Side-chain changes in a nanobody designed against a Termititenax nucleotidyltransferase

The target was a putative nucleotidyltransferase from Termititenax, or possibly one domain of it.

Target sequence: MKNETLVSDLVENLKPANPYKIVLFGSCARDEMTADSDIDLMVVLDNDDVAKTYEERAQKELAVCKLVRDINYKVALDILVYSKKELSILKDYGNFFIEEVEKTGKVIYEKGN

Starting nanobody (VHH): EVQLQASGGGFVQPGGSLRLSCAASGSLYRVNAVGWFRQAPGKEREFVSAIRIILEDGSYYADSVKGRFTISRDNSKNTVYLQMNSLRAEDTATYYCAPGHGGRRPSHYKYWGQGTQVTVSS

Modelled complex:
Amino acid sequence: MKNETLVSDLVENLKPANPYKIVLFGSCARDEMTADSDIDLMVVLDNDDVAKTYEERAQKELAVCKLVRDINYKVALDILVYSKKELSILKDYGNFFIEEVEKTGKVIYEKGN
Amino acid sequence: EVQLQASGGGFVQPGGSLRLSCAASGSLYRVNAVGWFRQAPGKEREFVSAIRIILEDGSYYADSVKGRFTISRDNSKNTVYLQMNSLRAEDTATYYCAPGHGGRRPSHYKYWGQGTQVTVSS
């Protein structure tokens, strides 16, 4: 499966979750993929919900993971899920993972673009 | 950026208790979570416990340690603690703490330090 086909499939499968933005990061964004590499995704949902518990976050992540299950059988996916509000909170704290994703990530989908 | 240093390991008898510390060089608020992992000789690094810092409040545990270990934090000291009670021989391992975005997989965490040895023996 070529990277461009994979990216298109990911975006199409994720659209039912109403994403605001989807970002590849890690080795895939740097074109350093190996056969054993996970594909790292950040999915930002187009809402202002903030998970109140670990269980709520896990349910959000599971719902997104189900949409790409068929792809995940072929390629290991590692998916982070945040709402727009959650991303804003992380940015306000200067979160170093968000800083890294912004510096090195590849935006593969953005609503209104 | 944020470096974490694990400490507090030692020798303890079965049934005993030990408290590990994970001290950050800067503010804990720059990370999503702090995770504890352990590795025994000849085995892979396994998840022990994690605590979330910024978003949802909460902590979670591997089934093998649930009810015996408690993770906590003191933000004024930028330190996360792992209180280990009712220790067993199978808890013997090098324990590592690392910052990450959460989850149970080691790939979700970065900047692994030296670790601290815990030995549970009669």

The target site comprised a strand bearing Asp78, Leu80 and Tyr82, helical segments presenting Tyr54, Arg57, Glu61 and the hydrophobic Leu90, Phe96 and Phe97, and adjoining loops. All structures and outcomes were computed, so they express the predicted quality of an interface that no experiment has tested. Numbering is sequential along each chain and follows no antibody scheme. Each candidate was made by changing the binder that was then the running best.

1. The candidate p.Ile54Phe/p.Leu55Lys was disfavored by the calculation relative to the starting design. In the binder's CDR2, Ile54 had rested against target Leu90 and Tyr93, and Leu55 against target Tyr82, Glu86, Ile89 and Leu90. The candidate could not be placed reliably. Extra bulk or charge may have suited this largely hydrophobic patch poorly.

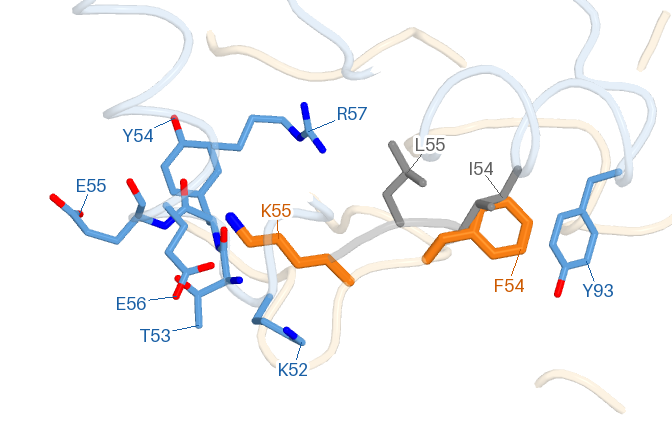
The changes p.Ile54Phe/p.Leu55Lys, laid onto the earlier pose, with old side chains gray, new ones orange and target residues, including Tyr54, Arg57 and Tyr93, blue. These views use one predicted model apiece and draw its polar contacts as dashes; the text follows the consensus of the predictions, so the two can differ.

2. The calculation disfavored p.Arg30Tyr/p.Ile54Met. Binder Arg30, in CDR1, had formed a salt bridge with target Glu99 and hydrogen bonds with target Gly94, Asn95 and Phe96. No dependable pose emerged. Tyrosine cannot supply that positive charge, although the methionine in CDR2 may also have contributed.

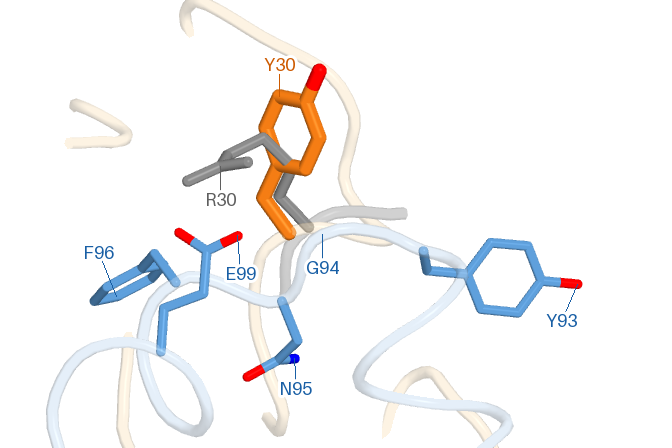
The change p.Arg30Tyr beside target Gly94, Asn95 and Glu99.

3. With p.Leu55Phe/p.Gly100Pro, the calculation showed no clear preference, and the starting design remained the running best. Binder Phe55 kept the leucine's partners and added target Val50, suggesting room for a larger hydrophobic group. Position 100 in CDR3 made no steady contact before or after, and binder His101 lost target Leu80.

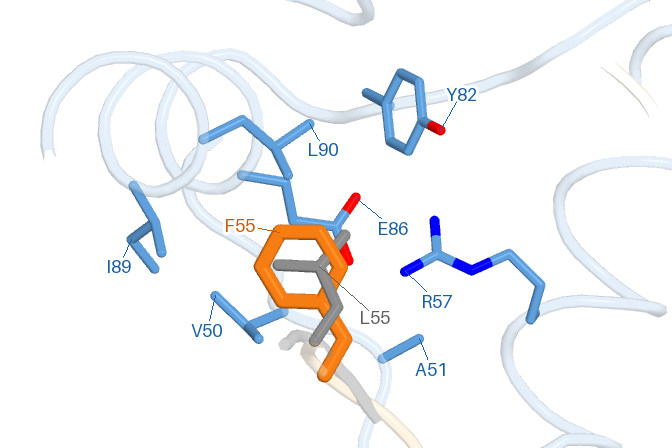
The change p.Leu55Phe among target Val50, Tyr82 and Leu90.

4. The pair p.Ile53Arg/p.Arg104Thr was favored by the calculation and became the running best. Neither residue at binder position 53 held a steady contact, and both at 104 only grazed target Tyr54. Elsewhere, binder Asn32 exchanged its hydrogen bonds for packing against target Leu90, while binder Glu56 and Arg105 gained target Ala51 and Asp78, respectively. These shifts did not clearly explain the gain.

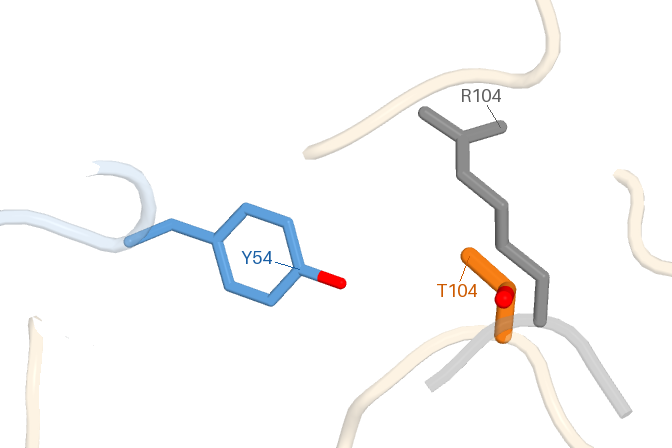
The change p.Arg104Thr near target Tyr54.

5. The change p.Arg52Glu was strongly favored by the calculation and was carried forward. Binder Arg52, in CDR2, had lain against target Tyr54 with its positive charge close to target Arg57. Glu52 instead formed a salt bridge with that arginine. Turning repulsion into attraction probably drove the improvement, though neighbors also shifted, with binder Arg53 reaching target Tyr93.

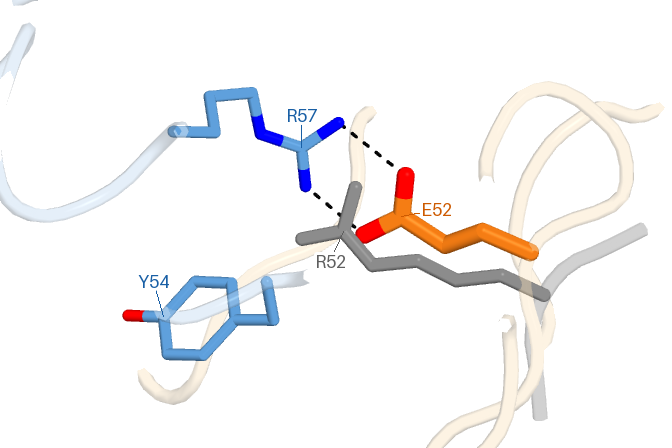
The change p.Arg52Glu beside target Tyr54 and Arg57.

6. The calculation was essentially indifferent to p.Val31Ile, which was not kept. Valine and isoleucine at this CDR1 position both merely brushed target Tyr93, Asn95 and Phe96, so the added carbon apparently found nothing to fill.

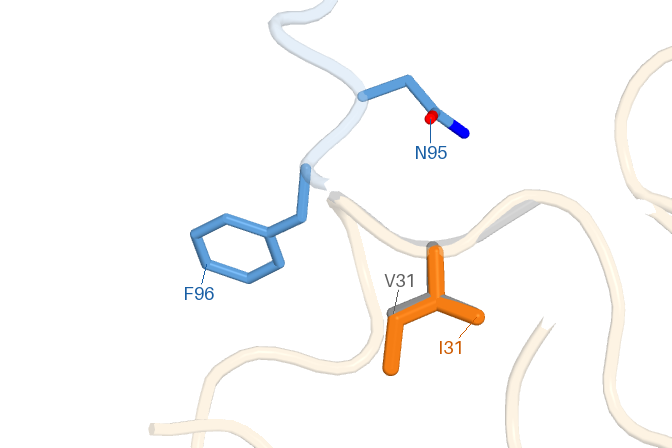
The change p.Val31Ile near target Asn95 and Phe96.

7. The candidate p.Asp57Glu/p.His101Ile/p.Gly103Tyr was favored by the calculation and became the running best. Binder Glu57 kept a backbone hydrogen bond with target Lys52 and added contact with Thr53. In CDR3, His101 had touched target Leu80 and Phe97, whereas Ile101 nestled among target Tyr82, Leu90, Phe97 and Ile98. Where glycine had scarcely reached the target, Tyr103 lay against target Tyr54, Arg57, Glu61, Leu80 and Tyr82 and hydrogen-bonded to the Val81 backbone. Fuller packing plausibly helped, but the changes were not separated here.

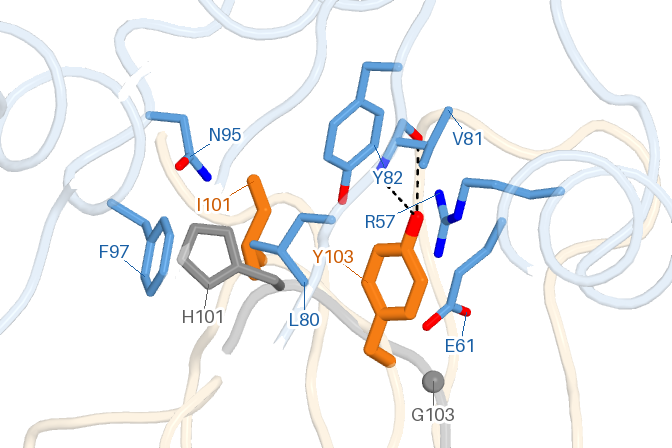
The changes p.His101Ile/p.Gly103Tyr among target Leu80, Val81, Tyr82 and Phe97.

8. The calculation strongly disfavored p.Arg30Lys/p.Glu56Gln/p.Tyr111Asn. Binder Arg30 had engaged target Gly94, Asn95 and Glu99, binder Glu56 had paired backbones with target Lys52, and binder Tyr111 had leaned on target Phe96. Lysine retains the charge but lacks arginine's branched hydrogen-bonding group. Without a trustworthy pose, however, the cause remained unresolved.

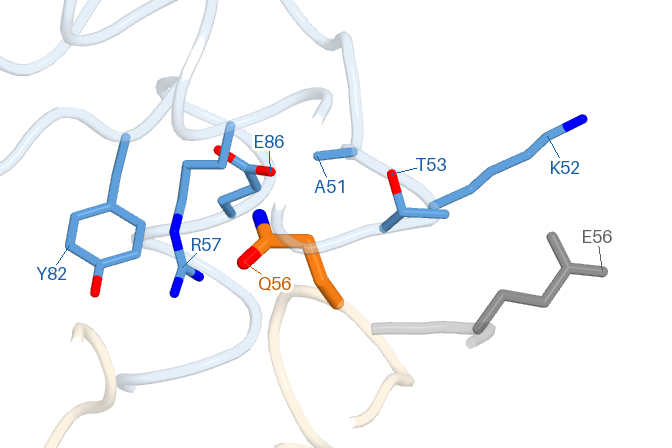
The change p.Glu56Gln, laid onto the earlier pose, near target Lys52 and Thr53.

9. The pair p.Arg30Asn/p.His108Lys was heavily disfavored by the calculation, and its placement was uncertain. Binder His108, in CDR3, had hydrogen-bonded to target Asp78 and touched Leu80, a role that flexible lysine might fill poorly. Short, neutral asparagine could not reproduce the salt bridge to target Glu99. Either loss may have mattered.

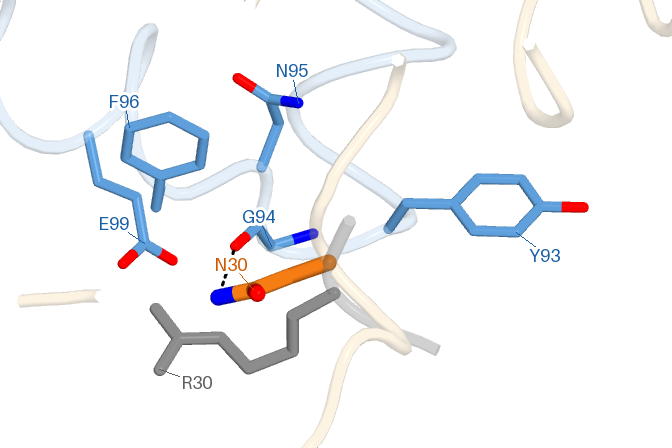
The change p.Arg30Asn beside target Gly94, Asn95 and Glu99.

10. Made alone, p.Tyr103Leu was strongly disfavored by the calculation. Binder Leu103 still met target Tyr54 and Arg57, but lost Glu61, Leu80, Tyr82 and the hydrogen bond to Val81. Binder Ile101 also slipped from target Tyr82 and Leu90. Hydrophobicity thus seemed insufficient without tyrosine's long ring and hydroxyl group.

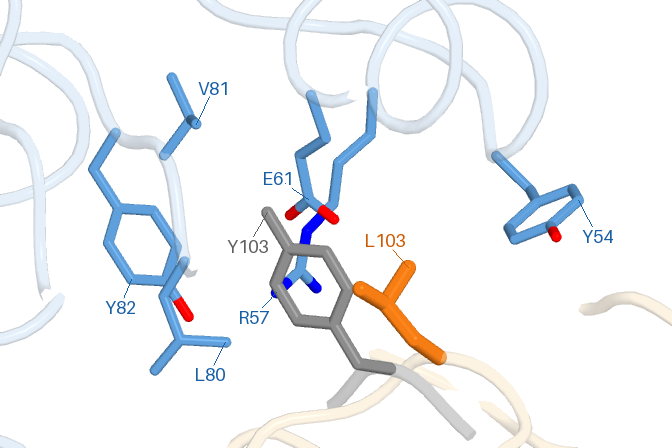
The change p.Tyr103Leu among target Tyr54, Arg57 and Val81.

11. The calculation sharply disfavored p.Val31Arg/p.Arg53Trp. Unlike the marginal valine, binder Arg31 hydrogen-bonded to target Gly94 and Asn95 and formed a salt bridge with Glu99. Binder Trp53 only skimmed target Tyr93, where arginine had packed, and binder Asn32 lost target Leu90. Since binder Arg30 had already served those polar partners, the new bonds may have added little to offset the losses.

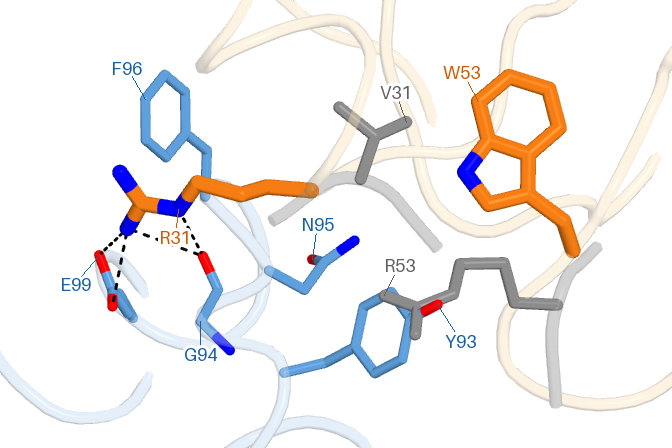
The changes p.Val31Arg/p.Arg53Trp near target Tyr93, Gly94 and Glu99.

12. The candidate p.Val31Gln/p.Glu52Asp/p.Tyr103His was strongly disfavored by the calculation. Binder Gln31 gained hydrogen bonds to the target backbone at Gly94 and Phe96, and binder Asp52 preserved the bridge to target Arg57. Binder His103 hydrogen-bonded to target Glu61 and Tyr82 but lost Tyr54 and Val81, while binder Arg105 lost its bridge to target Asp38. The new polar contacts apparently did not compensate, though no single change could be blamed.

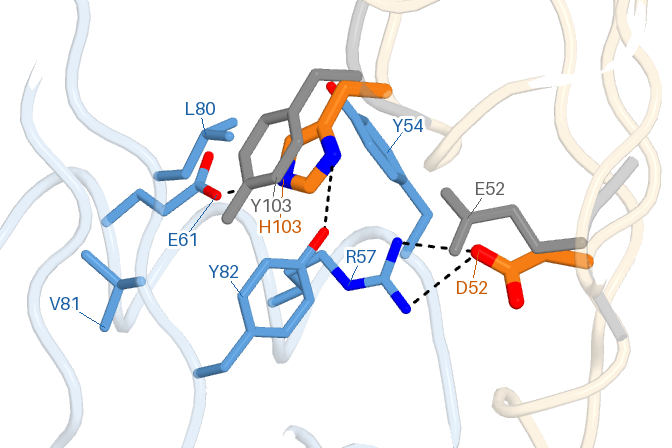
The changes p.Glu52Asp/p.Tyr103His near target Arg57, Glu61 and Tyr82.

13. Together, p.Tyr103Glu/p.Tyr111Trp were heavily disfavored by the calculation. Binder Trp111 maintained contact with target Phe96. Binder Glu103 formed a salt bridge with target Arg57 but lost the strand from Leu80 to Tyr82 and approached the like-charged Glu61. Repulsion and lost packing were plausible causes, although an effect of the tryptophan was not excluded.

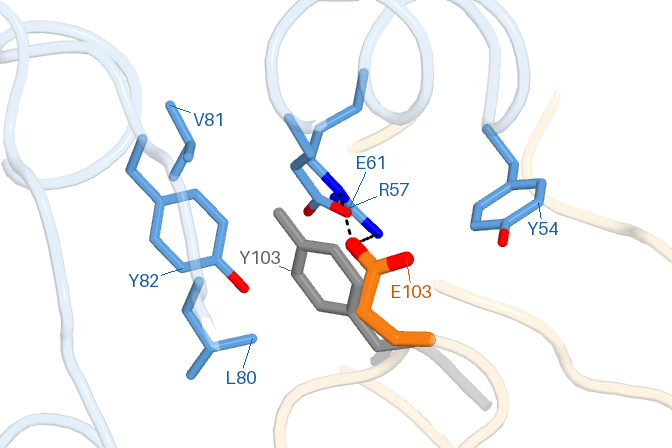
The change p.Tyr103Glu beside target Tyr54, Arg57 and Glu61.

14. The calculation strongly disfavored p.Leu55Pro/p.Ile101Leu/p.Thr104Tyr. In the running best, binder Leu55 lay along target Ala51 to Tyr54, binder Ile101 occupied the hydrophobic patch around target Phe97, and binder Thr104 touched target Tyr54. No reliable complex was obtained, leaving proline's backbone constraint, leucine's different branching and tyrosine's bulk all as possible explanations.

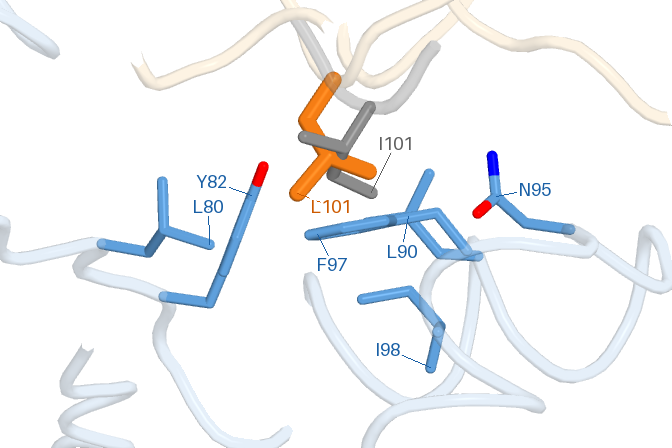
The change p.Ile101Leu among target Tyr82, Leu90 and Phe97.

15. The single change p.Glu57Thr was strongly disfavored by the calculation. Binder Thr57 held neither the backbone hydrogen bond to target Lys52 nor the contact with Thr53. Binder Leu55 also left target Ala51 for Tyr82 and Glu86. Both aspartate and glutamate had supported the backbone bond, so beta-branched threonine may have altered the conformation of CDR2.

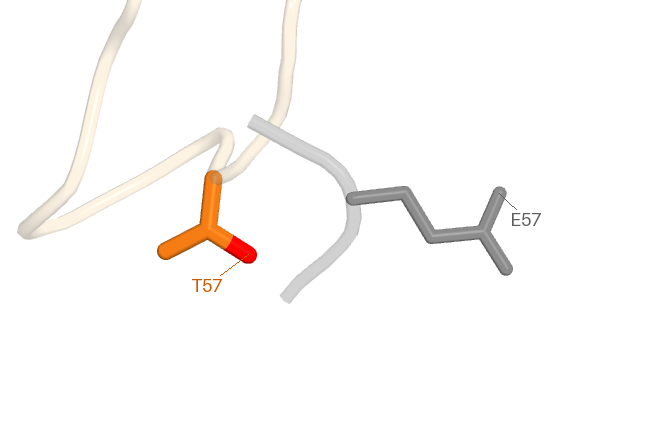
The change p.Glu57Thr, with the old binder laid onto the new pose and no target residue near enough to draw.

16. The pair p.Ser107Lys/p.Tyr111Asp was neither clearly favored nor disfavored by the calculation, and was not retained. Where serine had hardly met the target, binder Lys107 formed salt bridges with target Asp38, Asp40 and Asp78. Binder Asp111 gave up target Phe96. The gain and the loss may have cancelled out.

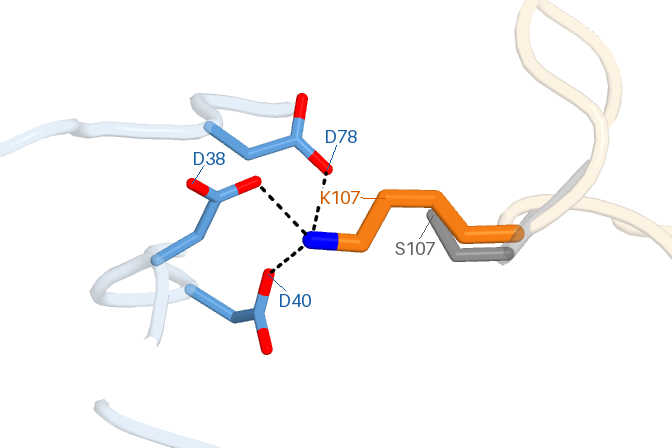
The change p.Ser107Lys near target Asp38, Asp40 and Asp78.

17. The calculation disfavored p.Lys110Gly/p.Tyr111Thr. Both original CDR3 residues had rested on target Phe96, and the lysine had also paired with target Glu100. Neither replacement made steady contact. Binder Pro99 lost Phe96 too, although binder Arg30 gained it. Poorer cover of this ring and the missing salt bridge probably accounted for the decline.

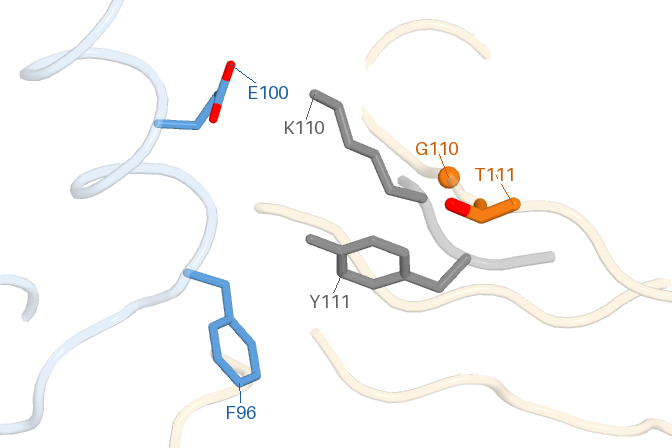
The changes p.Lys110Gly/p.Tyr111Thr beside target Phe96 and Glu100.

18. The candidate p.Arg53Gln/p.Gly100Leu/p.Tyr103Arg was disfavored by the calculation. Binder Gln53 retained target Tyr93, and binder Leu100 only grazed target Tyr54. Binder Arg103 engaged target Tyr54, Ala58 and Glu61 but left the strand, while binder Ile101 lost target Tyr82 and Leu90. Weaker central packing was a likely contributor, although the changes were not isolated.

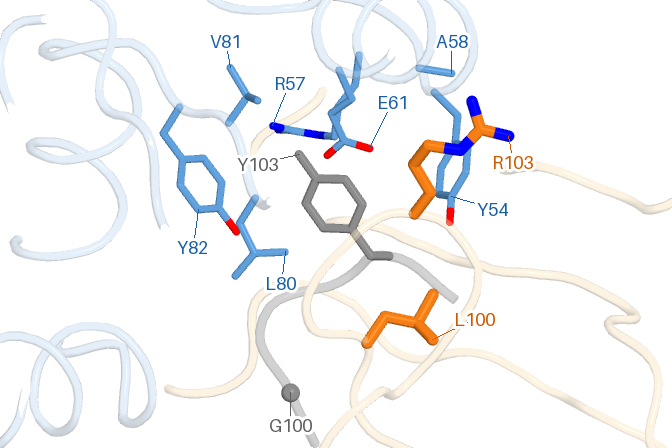
The changes p.Gly100Leu/p.Tyr103Arg near target Tyr54, Ala58 and Glu61.

19. On its own, p.Arg105Phe was strongly disfavored by the calculation. Binder Arg105, in CDR3, had formed salt bridges with target Asp38 and Asp78, whereas phenylalanine scarcely reached Asp78. Binder Ile101 and Lys110 also lost target Leu90 and Phe96, respectively. This acidic patch appeared to need a positive partner, for which an aromatic ring was no substitute.

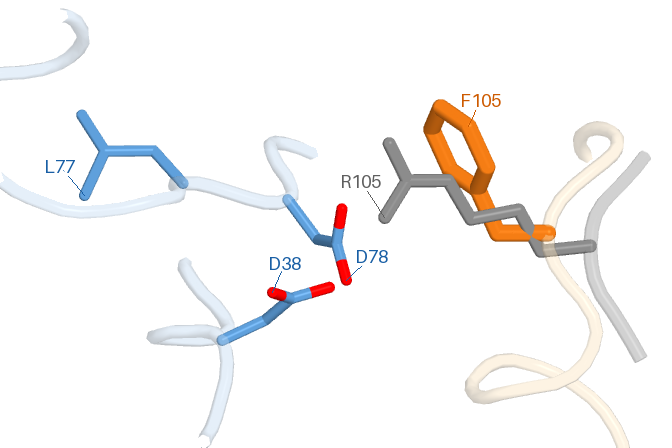
The change p.Arg105Phe near target Asp38, Leu77 and Asp78.

The overall best was candidate 7, which carried p.Arg52Glu/p.Ile53Arg/p.Asp57Glu/p.His101Ile/p.Gly103Tyr/p.Arg104Thr. The calculation strongly favored it over the starting design, and its interface was predicted with confidence.

Final sequence: EVQLQASGGGFVQPGGSLRLSCAASGSLYRVNAVGWFRQAPGKEREFVSAIERILEEGSYYADSVKGRFTISRDNSKNTVYLQMNSLRAEDTATYYCAPGIGYTRPSHYKYWGQGTQVTVSS

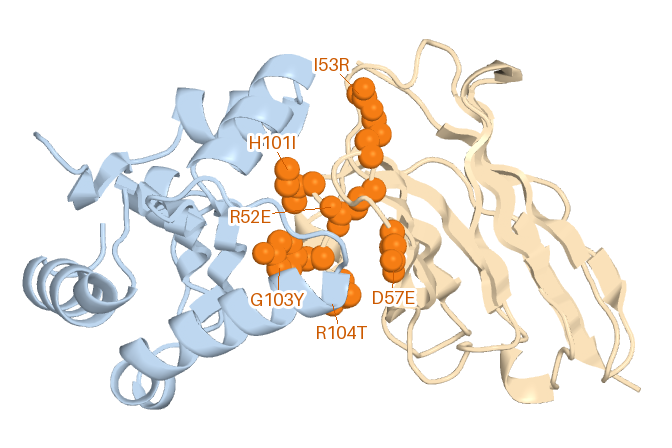
The final complex, with the target pale blue, the binder pale orange and side chains differing from the start as orange spheres.

The predictions favored a binder with a well-packed center and complementary charges around it. Single changes gave the clearest evidence. Binder position 103 suited tyrosine, which spanned the target's helix and strand and bonded to the Val81 backbone. Position 52 suited glutamate opposite target Arg57, and position 105 suited arginine opposite target Asp38 and Asp78. At binder position 57, glutamate supported backbone pairing with target Lys52, whereas threonine did not.

Combined changes gave more tentative support to the binder's aliphatic Ile54, Leu55 and Ile101, to Arg30 facing target Glu99, to His108 facing target Asp78, and to Lys110 and Tyr111 covering target Phe96. The predictions argued against placing like charges beside target Arg57 or, less certainly, Glu61, and against trading established packing for additional polar contacts.